A phenylalanine sits on one helix of the target, an LTXXQ motif family protein from Hyphomicrobiales, with a methionine, a leucine and a glutamate close by.

Target sequence: MLDRIDGRLAFLKTELKITDEQTPSWDELAGVIRSMAESHNALMQGMLKEFEDGEFLKKPLPKRLAYQKTHLEARLEQVKAVSAAVEKLYAKLSDEQKQAADEIVLPMMGMGMGRSGGSGPRIMFR

The starting design is a helical minibinder of 64 residues: MYSDEFLKRRRQAIKEQKRYIKYFKKNGASPKKIKKAEAIYLIILYFPEEFYDMLEWFEDLIDD

The two are predicted to dock like this:
Amino acid sequence: MLDRIDGRLAFLKTELKITDEQTPSWDELAGVIRSMAESHNALMQGMLKEFEDGEFLKKPLPKRLAYQKTHLEARLEQVKAVSAAVEKLYAKLSDEQKQAADEIVLPMMGMGMGRSGGSGPRIMFR
Amino acid sequence: MYSDEFLKRRRQAIKEQKRYIKYFKKNGASPKKIKKAEAIYLIILYFPEEFYDMLEWFEDLIDD
């Protein structure tokens, strides 16, 4: 689900003061991030099913490595898409907007480990 | 590549997940719950960035 991502994207749009002229580029970036989140949900559900039957560790080493490789390749393509959308938007930003953009953390980029005290692995096992 | 904070959290998540699996086995949790906990251990081990993105940005999709 995209619960917190939509909230974060709406917050960032407001904080960056995205103008009407900039909105098409913003919407492209937001769409890429939402697409990554949907893919992440499907991947996590697939990993759970793949790992729950107990067969993953029985696979030959090359096949286990191929599974990781395929995942990393998909992640690289997602980062490329985010990077391209960011470049388009960033080129249209004012200097003040660029300074603000340089301080933000985008969702789904693996950098969001900073929630101290709130969201530990134990929540997933209730 | 990975920050010190990320690596520290990953090590802690691994230790905690092992502890939950032991607890579940000791306390007679259902086989389905144990298998799910073991699957999550593998996700933490092999896909830690995706695990943390799930924790940061989604409601819990993984329930018992």

All structures and outcomes here are computed predictions, untested by experiment. Mutations always refer to the binder, and each variant is compared with the parent sequence, the best design up to that point.

If you make F51K, Y52D and M54S in the starting design, predicted binding goes up. A binder that could not be placed reliably now has a defined position. On its third helix, Ser54 hydrogen-bonds to target His40 and Arg75 and rests against Met108, Asp52 meets target Gly112, and Lys51 has no lasting partner. Replacing bulky side chains with polar ones may help this segment settle, although the contributions cannot be separated. All three mutations are kept.

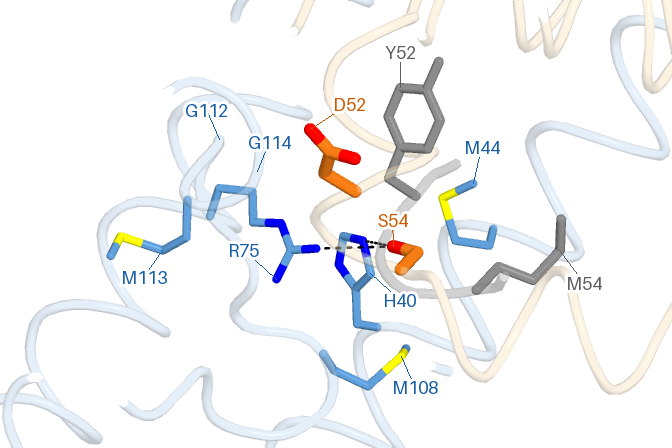
M54S and Y52D, with old side chains gray, new ones orange, and target residues including His40, Arg75 and Gly112 blue. The close-ups each come from a single predicted structure, whose polar contacts are dashed; the text counts only contacts that most of the models share.

Taken together, E5Y, W57H and E59W appear to disfavor binding in the prediction. Binder Trp57 lies across target Asn41, Met44, Leu48 and Met108, whereas the smaller histidine reaches only Met1. Trp59 gives up the glutamate's salt bridge to target Arg4, and position 5 stays off the interface. The binder shifts, plausibly because it loses both nonpolar burial and a charge pair.

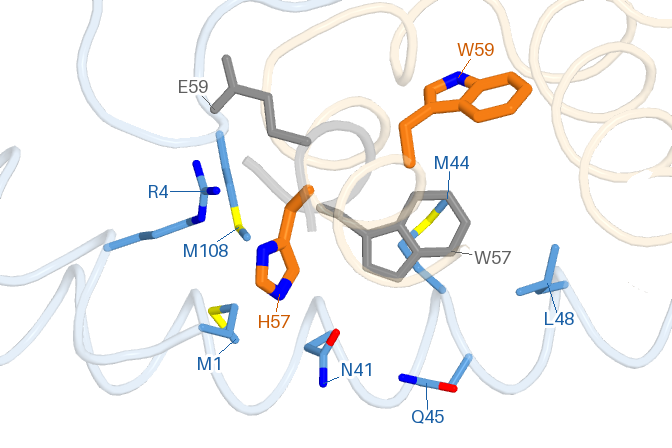
W57H and E59W with target Met1, Arg4, Met44 and Leu48.

Should S3A, L42P, L55I and L61H be adopted, the target is expected to be held far more weakly. In the parent sequence, Leu42 touches target Phe51 and Leu55 touches target Arg126; the variant has no dependable placement. Proline lacks the amide hydrogen a helix needs, so distortion of the second helix is a reasonable, if unproven, explanation.

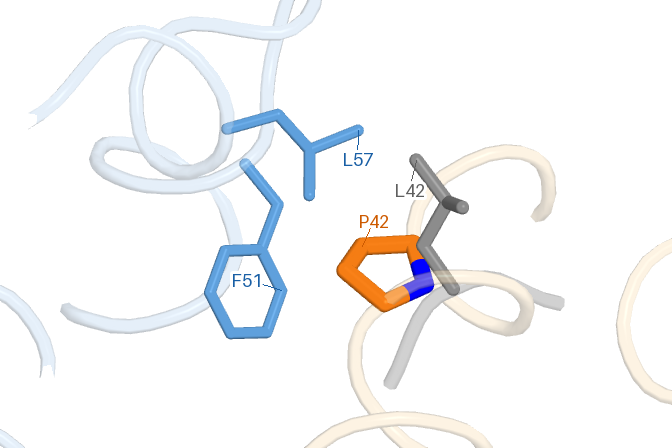
L42P with target Phe51 and Leu57.

If you make W57Y and E59D, computed binding goes down. Asp59 keeps the salt bridge to target Arg4, but the binder moves, and Tyr57 lies against target Arg4, Ile5, Pro107 and Met108, away from Met44 and Leu48. Binder Tyr46 also leaves target Phe51. The new arrangement seems a poor exchange for that hydrophobic packing.

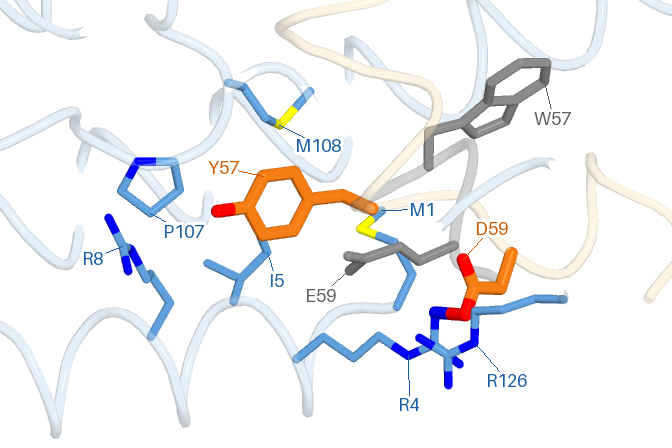
W57Y and E59D with target Arg4, Ile5, Pro107 and Met108.

As a group, E5N, F47Y, E49D and D53M are predicted to disfavor binding. Phe47, in a binder loop, nestles among target Met47, Phe51, Phe56, Tyr67, Gln68 and His71. Tyrosine loses touch with Tyr67 and His71, perhaps because its hydroxyl fits poorly. Met53 also forfeits the aspartate's hydrogen bonds to the target backbone at Met111 and Gly112, so either change could be responsible. Binder positions 5 and 49 make no persistent contact.

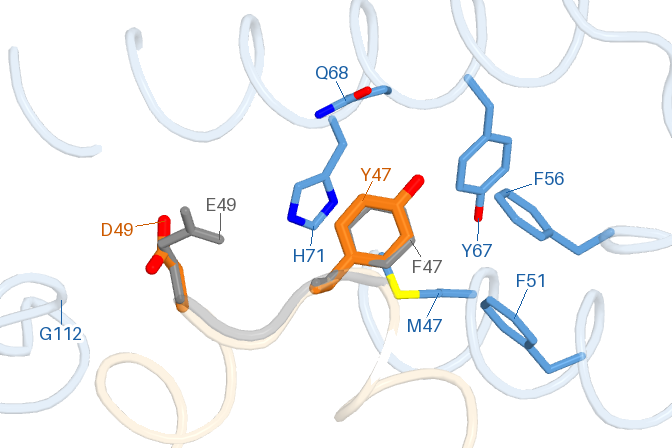
F47Y and E49D with target Phe51, Phe56, Tyr67 and His71.

With K36R and S54M, the modelled target is held more tightly. Arg36 retains the lysine's contact with target Leu48 and adds a salt bridge to Glu52. Position 54 returns to methionine, trading its hydrogen bonds for packing against target Met44. The binder shifts, and its Asp53 loses its hydrogen bonds too. The new charge pair and nonpolar contact apparently outweigh these losses, and both mutations enter the parent sequence.

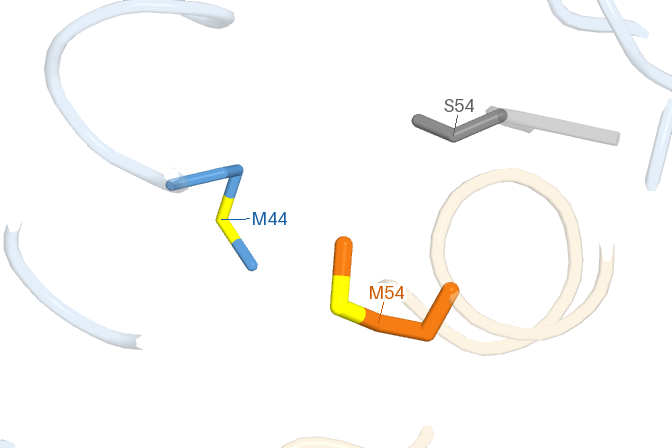
S54M with target Met44, the old binder overlaid on the new pose.

If you make E16K, L42V, L55F and E59W, predicted binding falls sharply. Binder Glu16, Leu55 and Glu59 all lean on target Phe125, and none of their replacements does. Val42 still reaches target Phe51, but the displaced binder loses the bridge from its Arg36 to target Glu52. The damage is probably spread over several sites.

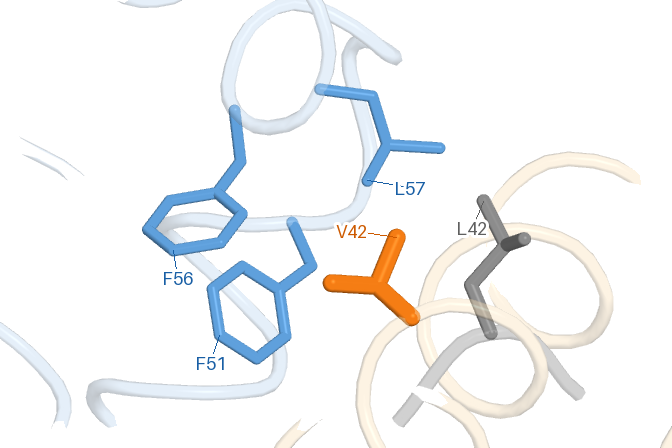
L42V with target Phe51, Phe56 and Leu57.

Taken as a pair, Y20W and E49D appear to favor modelled binding. Binder Tyr20 rests on target Met124, while Trp20 only grazes Ile123. Position 49 remains at the margin, brushing target Leu72 both before and after. These contacts do not explain the gain. Both mutations are carried forward.

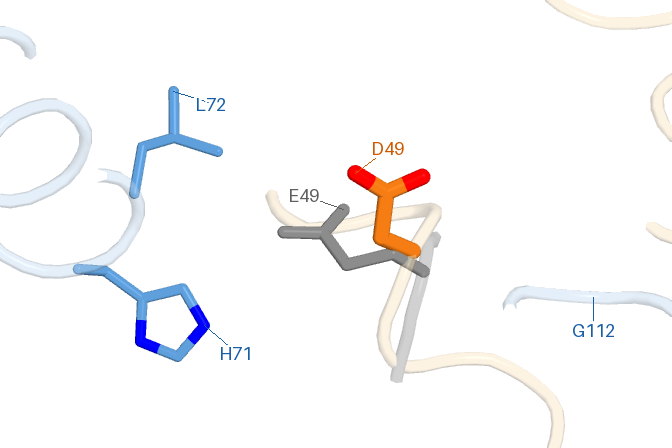
E49D with target His71, Leu72 and Gly112.

Should Q17I, D53T, W57Y and E59D be adopted, the target is predicted to be held more tightly. Tyr57 preserves packing against target Met44 and Gln45 and adds hydrogen bonds to Asn41 and Gln45, as suits a ring with a polar tip. Thr53 also meets target Met44, Asp59 pairs with target Arg126 where glutamate paired with Arg122, and Ile17 has no stable partner. All four are kept. W57Y and E59D were unfavorable in an earlier parent sequence, which suggests that their value depends on the surrounding residues and on how the binder sits.

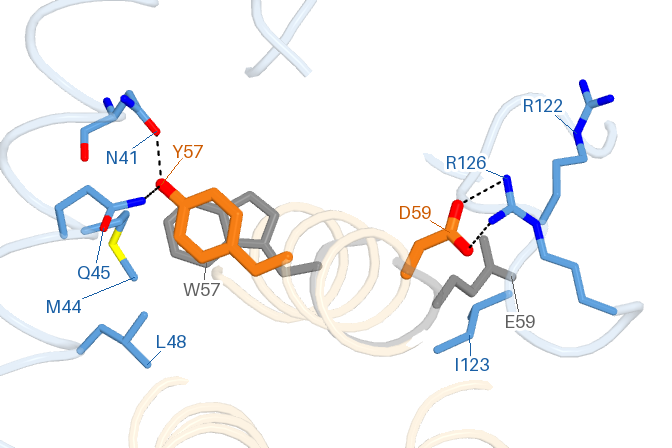
W57Y and E59D with target Asn41, Gln45, Arg122 and Arg126.

If you make F47I, D52Y, D59E and I62V, computed binding drops steeply, and no convincing complex emerges. Isoleucine probably cannot fill the aromatic pocket occupied by the flat ring of binder Phe47. However, binder Asp59 and Ile62, both in contact with target Ile123, change as well, and the unengaged Asp52 becomes bulky, so the cause is uncertain.

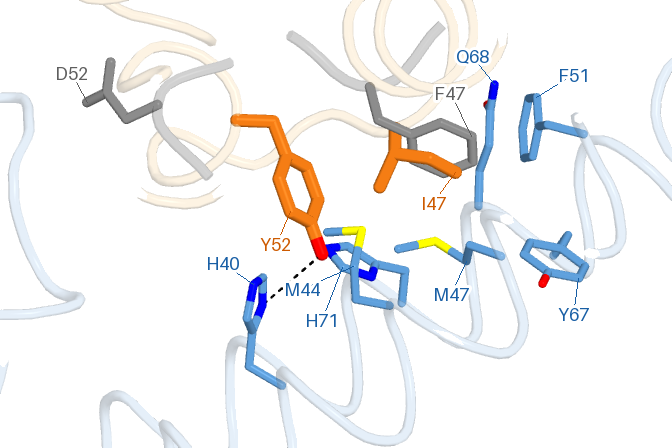
F47I and D52Y with target Met47, Phe51, Tyr67 and His71.

Together, F6Y, E50R and L55I strongly disfavor predicted binding. Binder Glu50 hydrogen-bonds to target His40 and His71 and forms a salt bridge with Arg75. Arginine loses those bonds and sets a positive charge beside target Arg75, making repulsion a likely cause. The binder shifts, and its Asp59 parts from target Arg126. Tyr6 gains contact with target Met111 and Ile55 stays against Pro121, evidently without compensating.

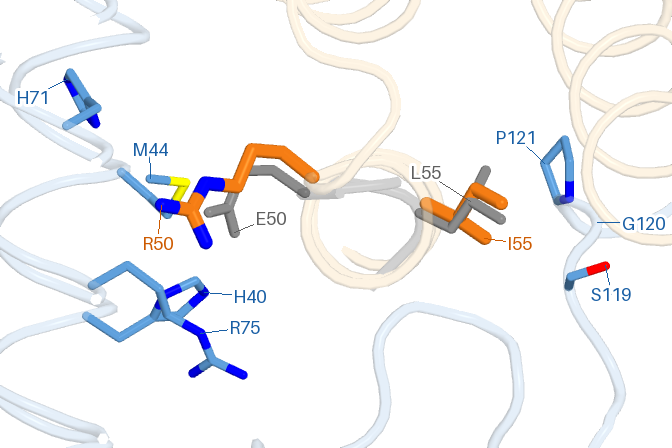
E50R and L55I with target His40, His71, Arg75 and Pro121.

With E50H and D52G, the target is expected to be held more weakly. His50 touches target Met44 and Met47 but reproduces none of the glutamate's polar bonds, while Gly52 merely skims target Met111. The binder moves, drawing its Phe47 away from target His71. Losing the carboxylate thus seems costly even without a charge reversal, though glycine may also loosen the third helix.

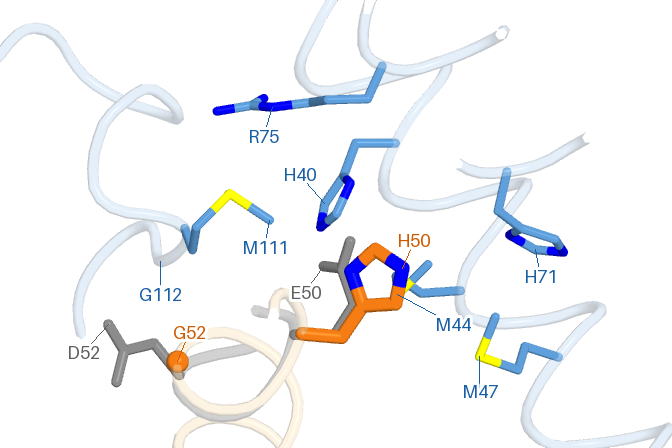
E50H and D52G with target His40, Met44, His71 and Arg75.

If you make R9S, I43R and D52P, modelled binding goes far down, and the binder's position becomes uncertain. Its Ile43 sits against target Met47, Leu48 and Phe51, an oily surface with little to offer a charged arginine. Binder Arg9 and Asp52 have no steady contacts to lose, but proline could disturb the third helix.

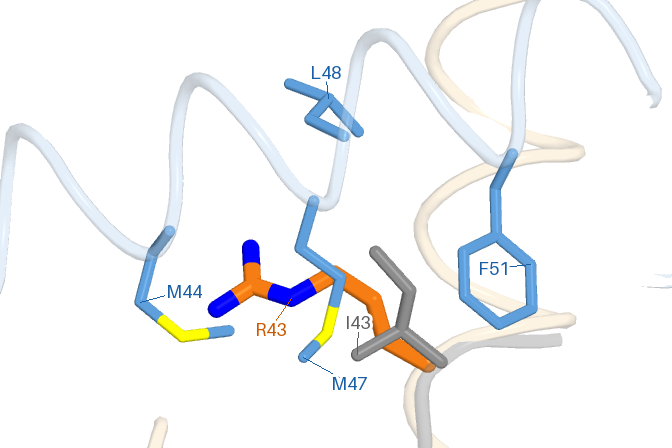
I43R with target Met47, Leu48 and Phe51, the variant overlaid on the earlier design's pose.

In combination, A39F, I43L, F47L and E56H appear to disfavor binding greatly, with no reliable complex predicted. Binder Ala39, Ile43 and Phe47 all gather around target Phe51. Their replacements remain hydrophobic, which suggests that shape matters here as well as nonpolar character. E56H complicates that reading by removing the acid that pairs with target Arg4.

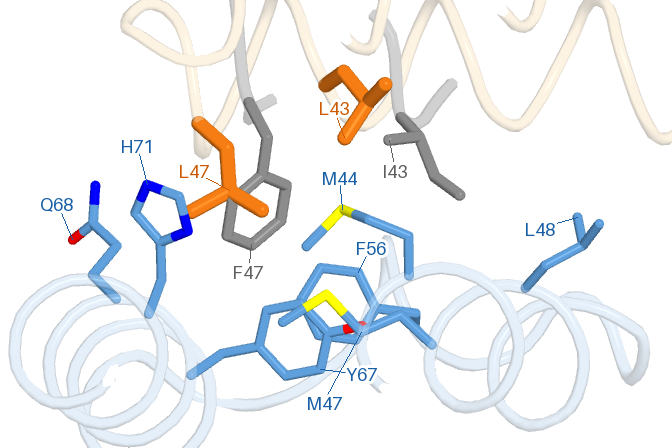
F47L and I43L with target Met47, Leu48, Phe56 and Tyr67.

Should E16V, T53I and I62V be adopted, the target is predicted to be held about equally tightly. Each position keeps its target neighbor: Met124 for Val16, Met44 for Ile53 and Ile123 for Val62. Binder Asp59 exchanges its salt bridge to target Arg126 for a hydrogen bond to the Arg122 backbone. These sites seem tolerant of such changes, and the parent sequence stands.

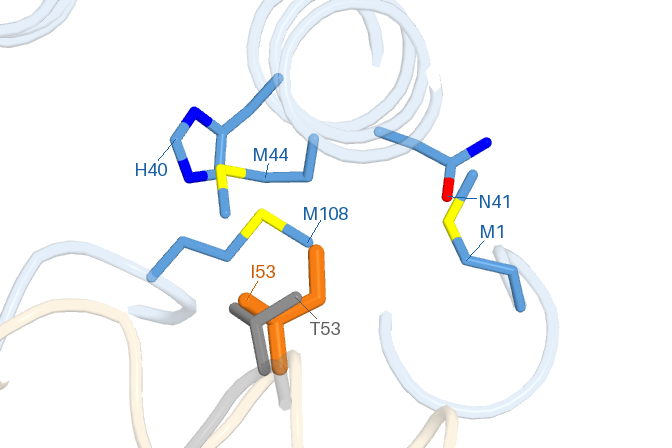
T53I with target His40, Asn41 and Met44.

If you make R36M, L42T, Y46L and Y57R, predicted binding declines severely. Met36 cannot form the salt bridge to target Glu52, and Arg57 loses the tyrosine's hydrogen bonds, scarcely reaching target Gln45 and Leu48. Thr42 and Leu46 still touch target Phe51, but binder Phe47 slips from target Phe56 and Tyr67 as the complex rearranges. Several anchors seem to weaken at once.

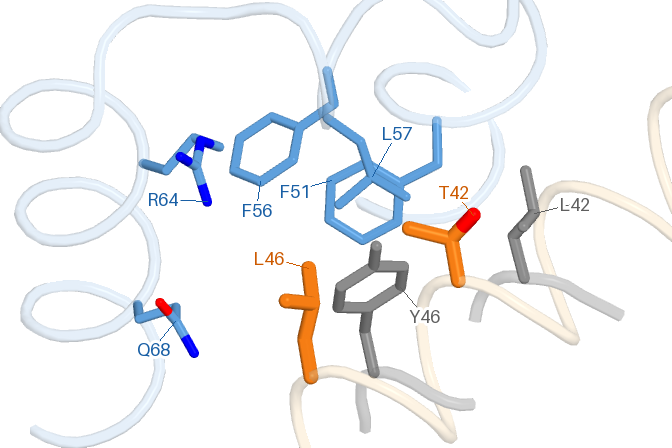
Y46L and L42T with target Phe51, Phe56, Leu57 and Gln68.

Taken together, E16K and E50L appear to disfavor computed binding. Leu50 fits against target Met44, Met47 and His71, but its side chain can neither hydrogen-bond nor pair with Arg75. Lys16 loses contact with target Met124, and the binder shifts. Nonpolar packing seems an inadequate substitute for the polar network of binder Glu50.

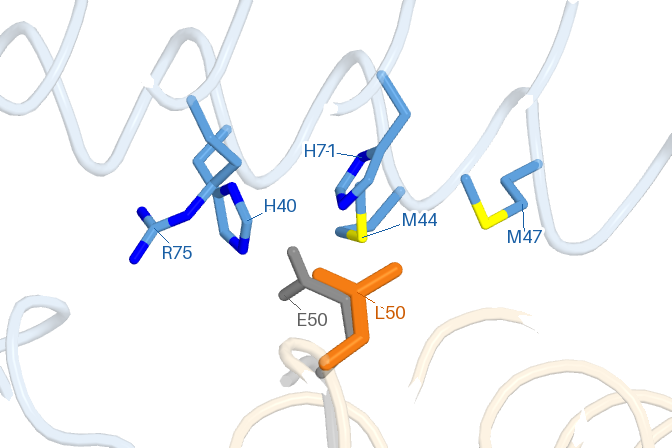
E50L with target His40, Met44, Met47, His71 and Arg75.

The best design overall is the variant that introduces Q17I, D53T, W57Y and E59D. It also inherits Y20W, K36R, E49D, F51K and Y52D, with Met54 restored. Its interface is modelled with confidence, and its predicted binding is far better than that of the starting design.

Final sequence: MYSDEFLKRRRQAIKEIKRWIKYFKKNGASPKKIKRAEAIYLIILYFPDEKDTMLEYFDDLIDD

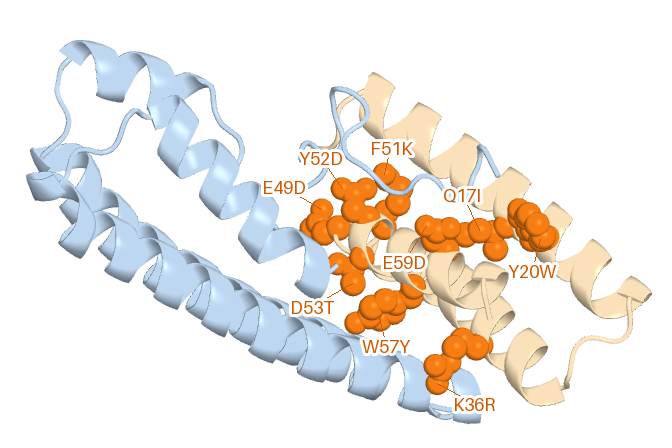
The final complex, with the target pale blue, the binder pale orange, and side chains that differ from the start as orange spheres.

Against this target, the predictions favor a closely fitted hydrophobic surface around its Phe51, supplied by binder Ala39, Leu42, Ile43 and Tyr46. They also favor phenylalanine at binder position 47, reaching toward target Phe56, Tyr67 and His71. Next to this patch, binder position 50 does best as glutamate, facing target His40, His71 and Arg75; variants carrying arginine, histidine or leucine there all fare worse.

Along the binder's third helix, the favored arrangement covers target Met44 with Thr53, Met54 and Tyr57, the tyrosine also bonding to target Asn41 and Gln45. Binder Phe58 and Ile62 give nonpolar cover to target Ile123. Complementary charges complete the interface: binder Arg36 meets target Glu52, binder Glu56 meets target Arg4, and binder Asp59 and Asp63 meet target Arg126.

Because the mutations come in groups, each single-position preference is an inference. With that caution, the predictions argue against proline in the binder's helices, charge in the hydrophobic patch, a positive side chain beside target Arg75, and aliphatic replacements for the rings at binder positions 46 and 47.